Interviewer: The target is UPF0102 protein KKC94_04415, from Bacteria candidate phyla: MEKHEFGLWAEEQACRFLEARGMRVLERRVRFREGEIDVICEGPDGRLLFVEVKGRRSAEFGDVVESLTTQKVRRTRRAIWRWREASGDRRPGRMAFLGLELMPNKHLKFHFHDF

The starting binder is a nanobody: QVQLQESGGGLVQAGGSLRLSCAASGSRYRLVRMDWDRQAPGKQRELVATISNAGRARYADSVKGRFTISRDNAKNTVYLQMNSLKPEDTAVYYCNAWFEAPDGTFYKYWGQGTQVTVSS

A model of the two together, with the target as the first chain:
């Protein structure tokens, strides 16, 4: 599976994960010149969650926690600003990170952190 | 160990029907979602249908109105009723099961797949 295709697959798995946690996916792959948002969803309490999705094969490396770079966080925050301007959606929201670790034996392990 | 037992695949003529089933066993974690993906030769694996514990279903556009996903929570089993089958539905169909551990960690497992072949 090529890198771009693996990223698309990982994003679909992320949406299913978010739905399993009671979220409703609003938009995927939102792109602006300033940055992008992988998934936008709404929680059961009506608040928004802006999710960065990262997939990783377990064979590619050891410790899993991939930290968001400062630059990536800034670009995502600018994309959120643009999205709010375009949509008019003013609901309170948070950023989150969702890591997907592709394990041997045909399974995924999910790592979820909100800010 | 988590085991997923897919069944119901086979050869069918276009316009026909098949019903796939998949039972999940071997986990003490809470089963929170089950779904079906498929992969045709040379193609990427794609979502076919997914269903939450509450019974809310989502389908790929290519199968809406023809396929129905359902589940029996007591048996940890998911079904896919496939009607009005077309040659482009030919693929290996994979069952997925999603589990939540007590500490809140989620795991997704998938099976070996079952072949569906639709002849013209």
């Amino acid at each position: 599976m090529e890198k771009h295709e693996f990223g698309l697959w990982a994003e679909e798995q992320a949406c299913r994960f978010l739905e399993a946690r009671g979220m409703r996916v609003l938009e995927r792959r939102v792109r602006f010149r300033e940055g992008e948002i992988d998934v936008i969803c709404e929680g059961p309490d009506g608040r928004l969650l802006f999710v960065e999705v990262k997939g990783r094969r377990s064979a590619e490396f050891g410790d899993v926690v991939e930290s968001l770079t400062t630059q990536k966080v800034r670009r995502t925050r600018r994309a959120i600003w643009r999205w709010r301007e375009a949509s008019g959606d003013r609901r309170p929201g948070r950023m989150a990170f969702l890591g997907l670790e592709l394990m041997p034996n045909k399974h995924l392990k999910f790592h979820f952190h909100d800010f | 160990q988590v085991q997923l037992q897919e069944s119901g695949g086979g050869l069918v003529q276009a316009g026909g029907s098949l019903r796939l089933s998949c039972a999940a066993s071997g986990s003490r974690y809470r089963l929170v979602r089950m779904d079906w993906d498929r992969q045709a030769p040379g193609k990427q694996r794609e979502l076919v249908a997914t269903i939450s514990n509450a019974g809310r279903a989502r389908y790929a556009d290519s199968v809406k109105g023809r396929f129905t996903i359902s589940r029996d929570n007591a048996k940890n089993t998911v079904y896919l009723q496939m009607n009005s089958l077309k040659p482009e539905d030919t693929a290996v169909y994979y069952c997925n099961a999603w589990f939540e551990a007590p500490d809140g960690t989620f795991y997704k497992y998938w099976g070996q797949g079952t072949q569906v072949t639709v002849s013209s």

Where do they meet?

Designer: On the target's helical stretch from Leu8 to Arg21, and on strand residues Leu102 and Lys106 to Phe110. Numbering runs sequentially along each chain, not by an antibody scheme. All structures and outcomes here are computed, not measured. Each trial is compared with the baseline, the best design so far.

Interviewer: The first mutation is Thr50 to Lys, in the binder's CDR2. What happens?

Designer: Thr50 only grazes the target's Arg16. The mutant ranks worse. Lysine gains a salt bridge to target Glu19, but binder Arg58 loses its own to Glu12, so the added charge may disturb its neighbors.

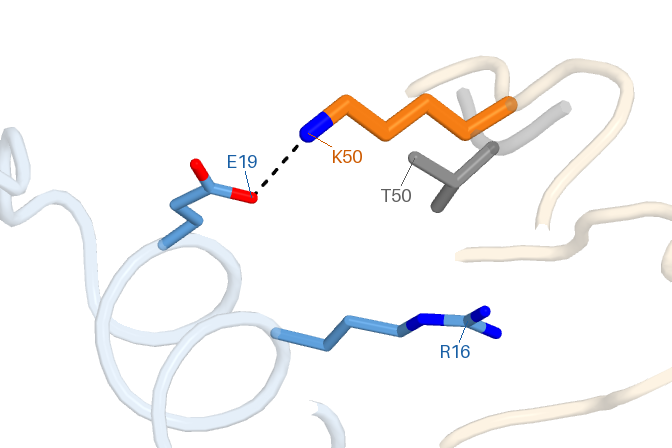
Thr50 to Lys near target Arg16 and Glu19, with the old side chain gray, the new one orange and target residues blue. Dashes in these pictures mark polar contacts in a single prediction; the text counts only contacts that most of the models share.

Interviewer: What about Tyr107 to Arg, in CDR3?

Designer: The tyrosine lies against target Lys109. The predicted loss is large, and no reliable pose emerges. Putting a positive charge beside that lysine is a plausible cause.

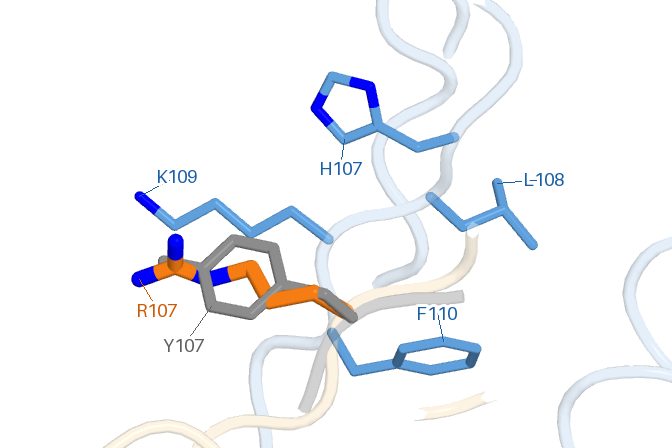
Tyr107 to Arg, overlaid on the earlier pose, with target His107 to Phe110.

Interviewer: And Phe106 to Glu?

Designer: This CDR3 ring nestles among the target's Phe17, Ala20, Arg21 and Phe110, while its backbone hydrogen-bonds to Phe110. The calculation heavily disfavors glutamate and cannot place the binder confidently. A charge probably suits this largely nonpolar patch poorly.

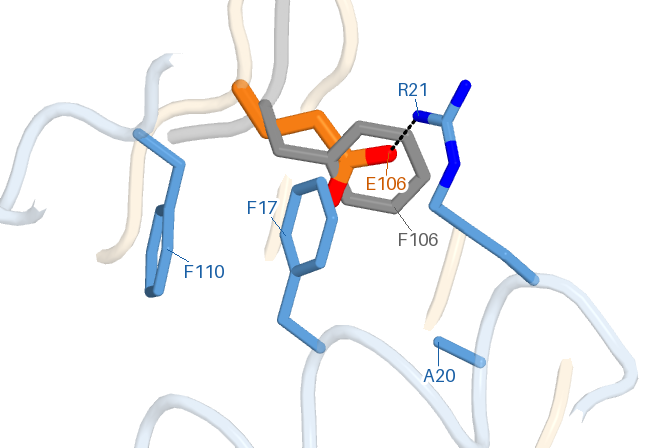
Phe106 to Glu among target Phe17, Ala20, Arg21 and Phe110.

Interviewer: Suppose the replacement is neutral, Phe106 to Asn?

Designer: The same ring contacts are at stake, and predicted binding is again far weaker, with an uncertain pose. That suggests the problem goes beyond charge to the loss of hydrophobic bulk.

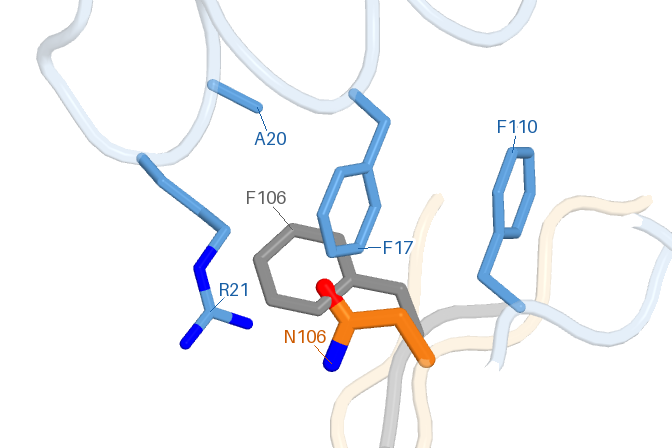
Phe106 to Asn with target Phe17, Ala20, Arg21 and Phe110.

Interviewer: How does Arg58 to Lys fare, in CDR2?

Designer: Arg58 forms salt bridges with target Glu12 and Glu19, but also sits near the positive Arg16 and Arg28. The ranking hardly moves, so arginine stays. Lysine makes no lasting contact; perhaps the lost attraction and the relieved repulsion cancel.

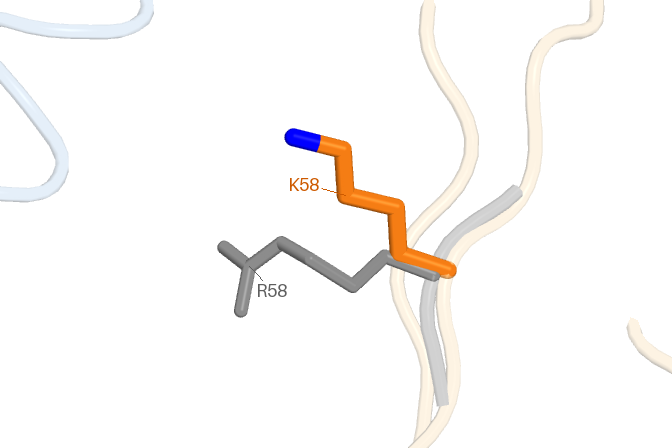
Arg58 to Lys, with the old binder overlaid on the new pose and no target residue near enough to draw.

Interviewer: Back in CDR3, what does Thr105 to Ser do?

Designer: Thr105 rests on target Lys109. With serine, the modelled interaction gets weaker. That contact disappears, and neighboring Phe106 no longer reaches target Ala20, so threonine's methyl group may help seat the loop.

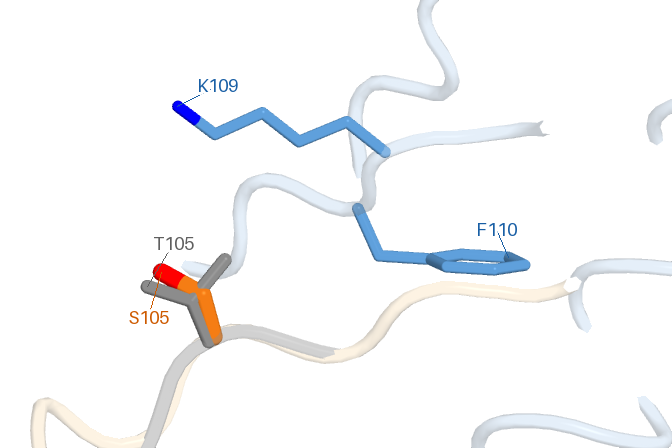
Thr105 to Ser beside target Lys109 and Phe110.

Interviewer: What about Asp35 to Trp?

Designer: The aspartate lies against target Arg16 and forms a salt bridge with it. Tryptophan ranks far worse, leaving no trustworthy pose. Removing a countercharge for Arg16 is the likely cost, possibly compounded by crowding.

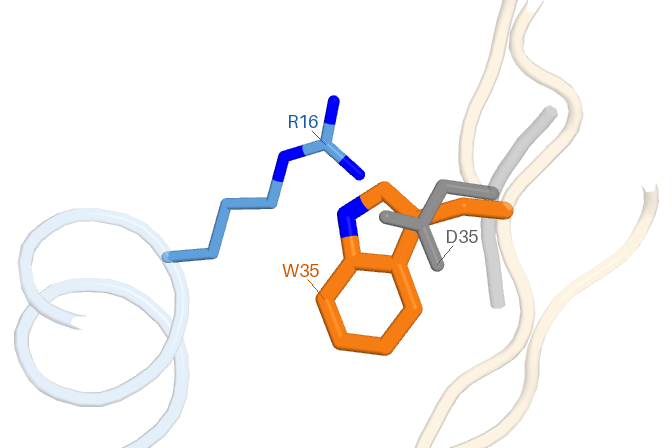
Asp35 to Trp next to target Arg16.

Interviewer: And Arg33 to Ile, in CDR1?

Designer: Arg33 hydrogen-bonds to the backbone of target Arg16 and pairs with Glu19. The result is a large predicted loss, without a dependable pose. A hydrocarbon side chain can make neither interaction, which may be part of the reason.

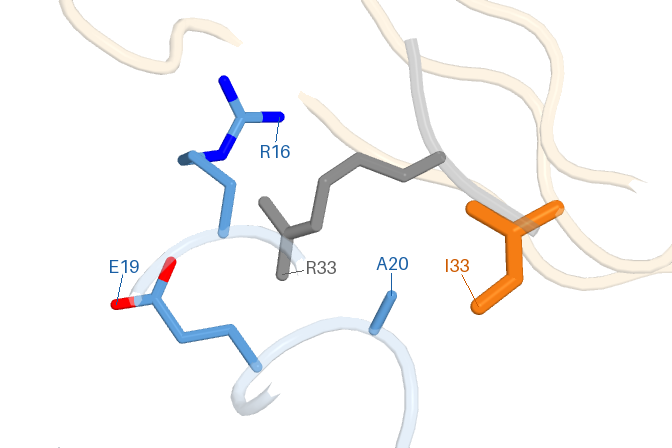
Arg33 to Ile near target Arg16, Glu19 and Ala20.

Interviewer: What if that side chain goes altogether, Arg33 to Gly?

Designer: The same links to Arg16 and Glu19 are in play. Predicted binding is weaker, though less drastically than with isoleucine. Glycine has no stable contact with the target. Both results suggest arginine's polar tip helps, and isoleucine's branched shape may carry an extra penalty.

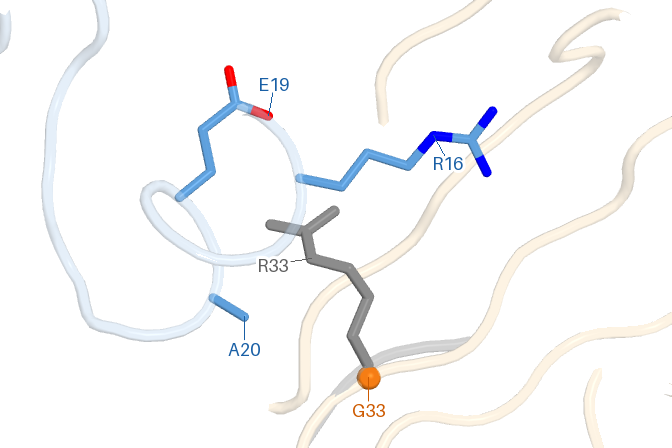
Arg33 to Gly with target Arg16, Glu19 and Ala20.

Interviewer: How about Tyr109 to Lys?

Designer: This CDR3 tyrosine leans on target His107. Lysine is strongly disfavored by the calculation, and the binder's placement becomes uncertain. A flexible, charged chain is probably a poor substitute for a flat ring there.

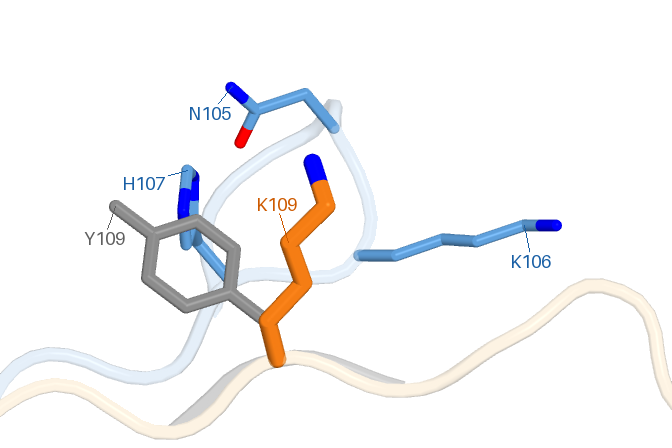
Tyr109 to Lys beside target Asn105, Lys106 and His107.

Interviewer: What comes of Val32 to Thr, in CDR1?

Designer: Val32 just brushes target Ala20. The change ranks worse. Threonine brushes Ala20 in the same way, so the contacts don't explain the loss.

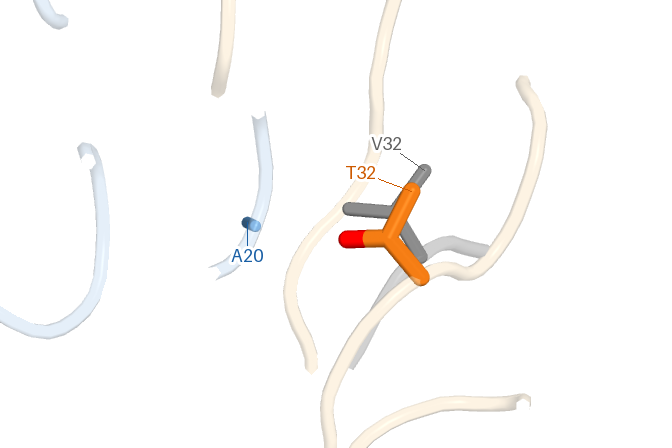
Val32 to Thr near target Ala20.

Interviewer: Returning to Phe106, what about Phe106 to Leu?

Designer: The ring touches target Phe17, Ala20, Arg21 and Phe110. The modelled interaction weakens, though less than with glutamate or asparagine. Leucine keeps the backbone bond to Phe110 but packs only against Phe17. Hydrophobicity seems to preserve the pose, while covering the patch takes the larger ring.

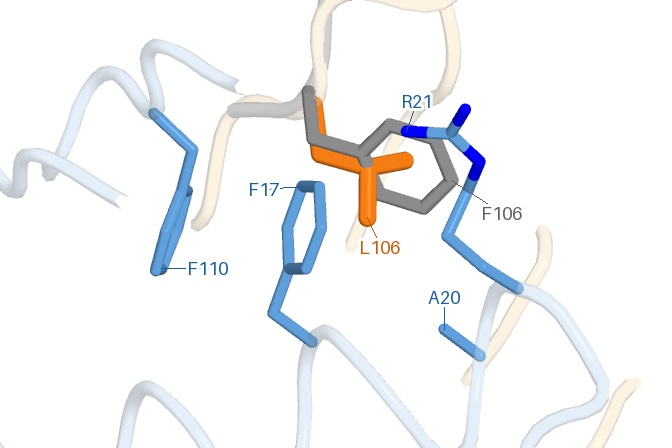
Phe106 to Leu among target Phe17, Ala20, Arg21 and Phe110.

Interviewer: And Tyr109 to Glu?

Designer: Again the ring against target His107 is replaced. Predicted binding is much weaker, and the pose is unresolved. Since both charges fare badly, losing the ring is a likelier cause than the sign of the charge.

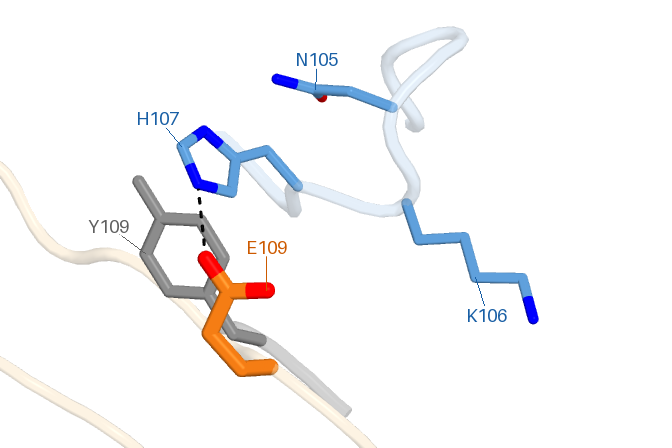
Tyr109 to Glu with target Asn105, Lys106 and His107.

Interviewer: What happens with Trp98 to Tyr, in CDR3?

Designer: Trp98 contacts the target's Gln13, Arg16, Phe17 and Phe110. The two rank about level, so the baseline holds. Tyrosine touches Ala20 instead, and binder Asp35 loses its salt bridge to Arg16. The interface apparently can rearrange here at little net cost.

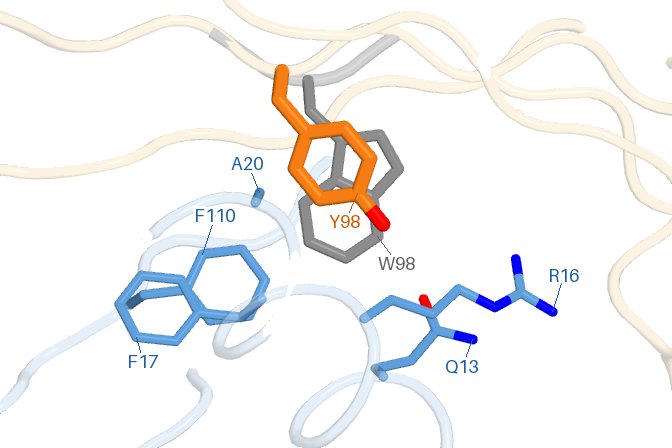
Trp98 to Tyr with target Gln13, Arg16, Phe17, Ala20 and Phe110.

Interviewer: And something smaller, Trp98 to Asp?

Designer: That gives up the big ring against the same target residues. There is essentially no predicted change, and tryptophan stays. Aspartate makes no persistent contact, so the ring seems to contribute less than its many neighbors suggest.

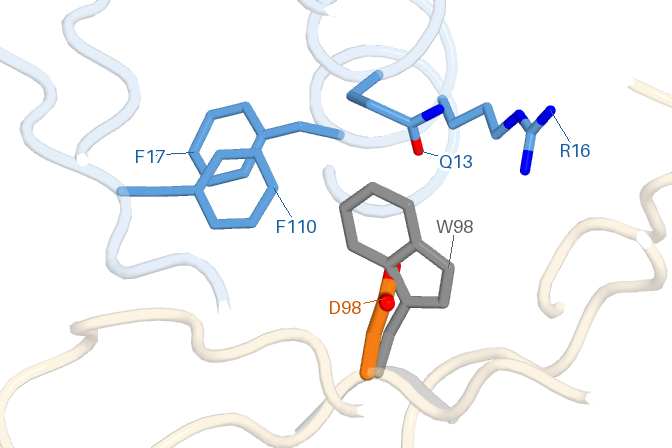
Trp98 to Asp near target Gln13, Arg16, Phe17 and Phe110.

Interviewer: What about Asp35 to Ser?

Designer: This removes the carboxylate paired with target Arg16. It ranks far worse, with no convincing pose. Small serine fares as badly as bulky tryptophan, which points to the missing charge, although the Tyr98 variant shows the salt bridge itself can lapse.

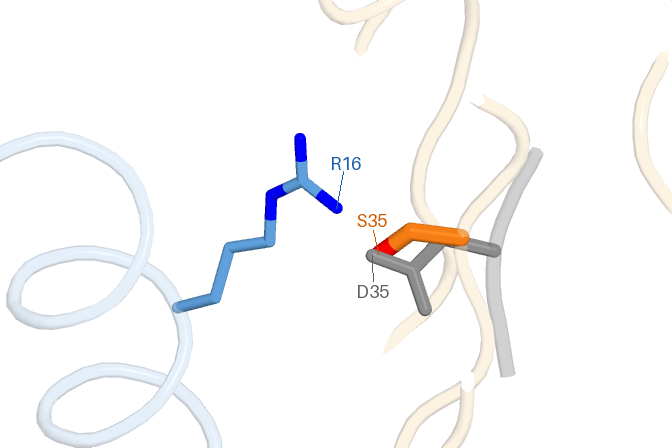
Asp35 to Ser, overlaid on the earlier pose, beside target Arg16.

Interviewer: How does Lys108 to Met do, in CDR3?

Designer: Lys108 hydrogen-bonds to target Gln13, lies against Leu108 and Phe110, and makes a backbone bond with Leu108. Its charge is close to Arg16. Methionine is favored by the calculation and becomes the baseline. It keeps the backbone bond and packs against target Trp9, Gln13 and Phe110, while binder Arg45 and Trp110 also reach Trp9. It probably retains lysine's reach without the repulsion from Arg16.

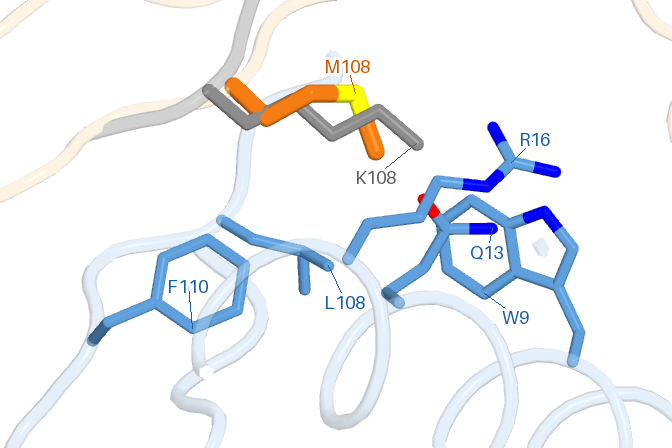
Lys108 to Met with target Trp9, Gln13, Arg16, Leu108 and Phe110.

Interviewer: On that baseline, what about Trp98 to Ile?

Designer: Tryptophan still touches target Gln13, Arg16, Phe17 and Phe110. Isoleucine brings a predicted gain and is carried forward. It rests against Arg16, as binder Arg33 now does, although Arg45 and Met108 leave target Trp9. A compact nonpolar group may fit better beside Arg16. Tyrosine and aspartate were paired with Lys108, however, so the comparison is imperfect.

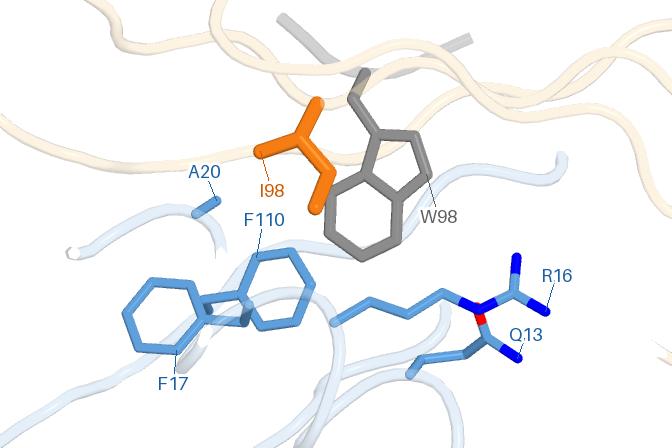
Trp98 to Ile with target Gln13, Arg16, Phe17, Ala20 and Phe110.

Interviewer: And Arg30 to Ile, in CDR1?

Designer: Arg30 has no regular partner on the target. The ranking is practically unchanged, and the mutation is not kept. Isoleucine finds no partner either, as one would expect outside the interface.

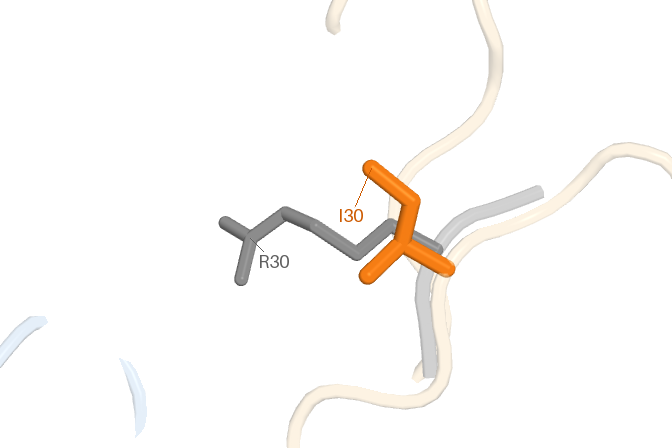
Arg30 to Ile, with no target residue close enough to show.

Interviewer: Which design ranks best overall?

Designer: The one combining Lys108 to Met and Trp98 to Ile. It ranks far better than the start, and its interface is confidently predicted. Its sequence is: QVQLQESGGGLVQAGGSLRLSCAASGSRYRLVRMDWDRQAPGKQRELVATISNAGRARYADSVKGRFTISRDNAKNTVYLQMNSLKPEDTAVYYCNAIFEAPDGTFYMYWGQGTQVTVSS

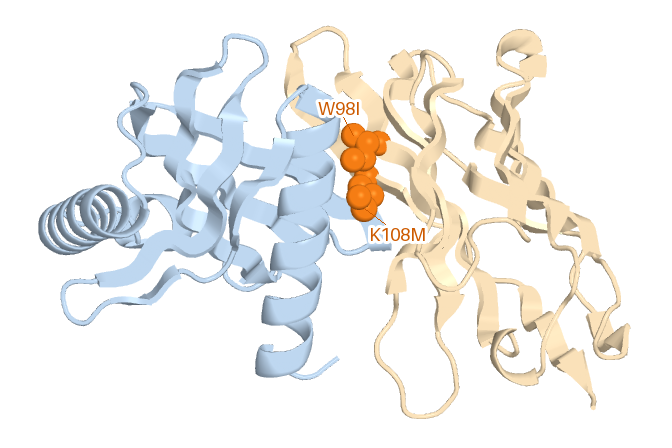
The final complex, with the target pale blue, the binder pale orange and the Ile98 and Met108 side chains as orange spheres.

Interviewer: So what does this target want from a binder?

Designer: The predictions favor CDR3 lying along the target's strand, with backbone hydrogen bonds from binder positions 106 and 108. They favor aromatic rings at Phe106, against target Phe17 and Phe110, at Tyr107, against Lys109, and at Tyr109, against His107. Thr105 and Val32 are worth keeping over their close relatives.

Around the target's Arg16, they favor the acidic Asp35, a long uncharged side chain such as Met108, and a compact hydrophobic one such as Ile98. Arg33 supplies a partner for target Glu19. Framework residues Asp37, Leu47 and Trp110 also make contact, but their importance is untested.

Avoid trading the CDR3 rings at 106, 107 and 109 for charged or small polar groups, removing Asp35 or Arg33, or adding lysine at 50. Positions 30 and 58 tolerate the changes tried, with no predicted gain.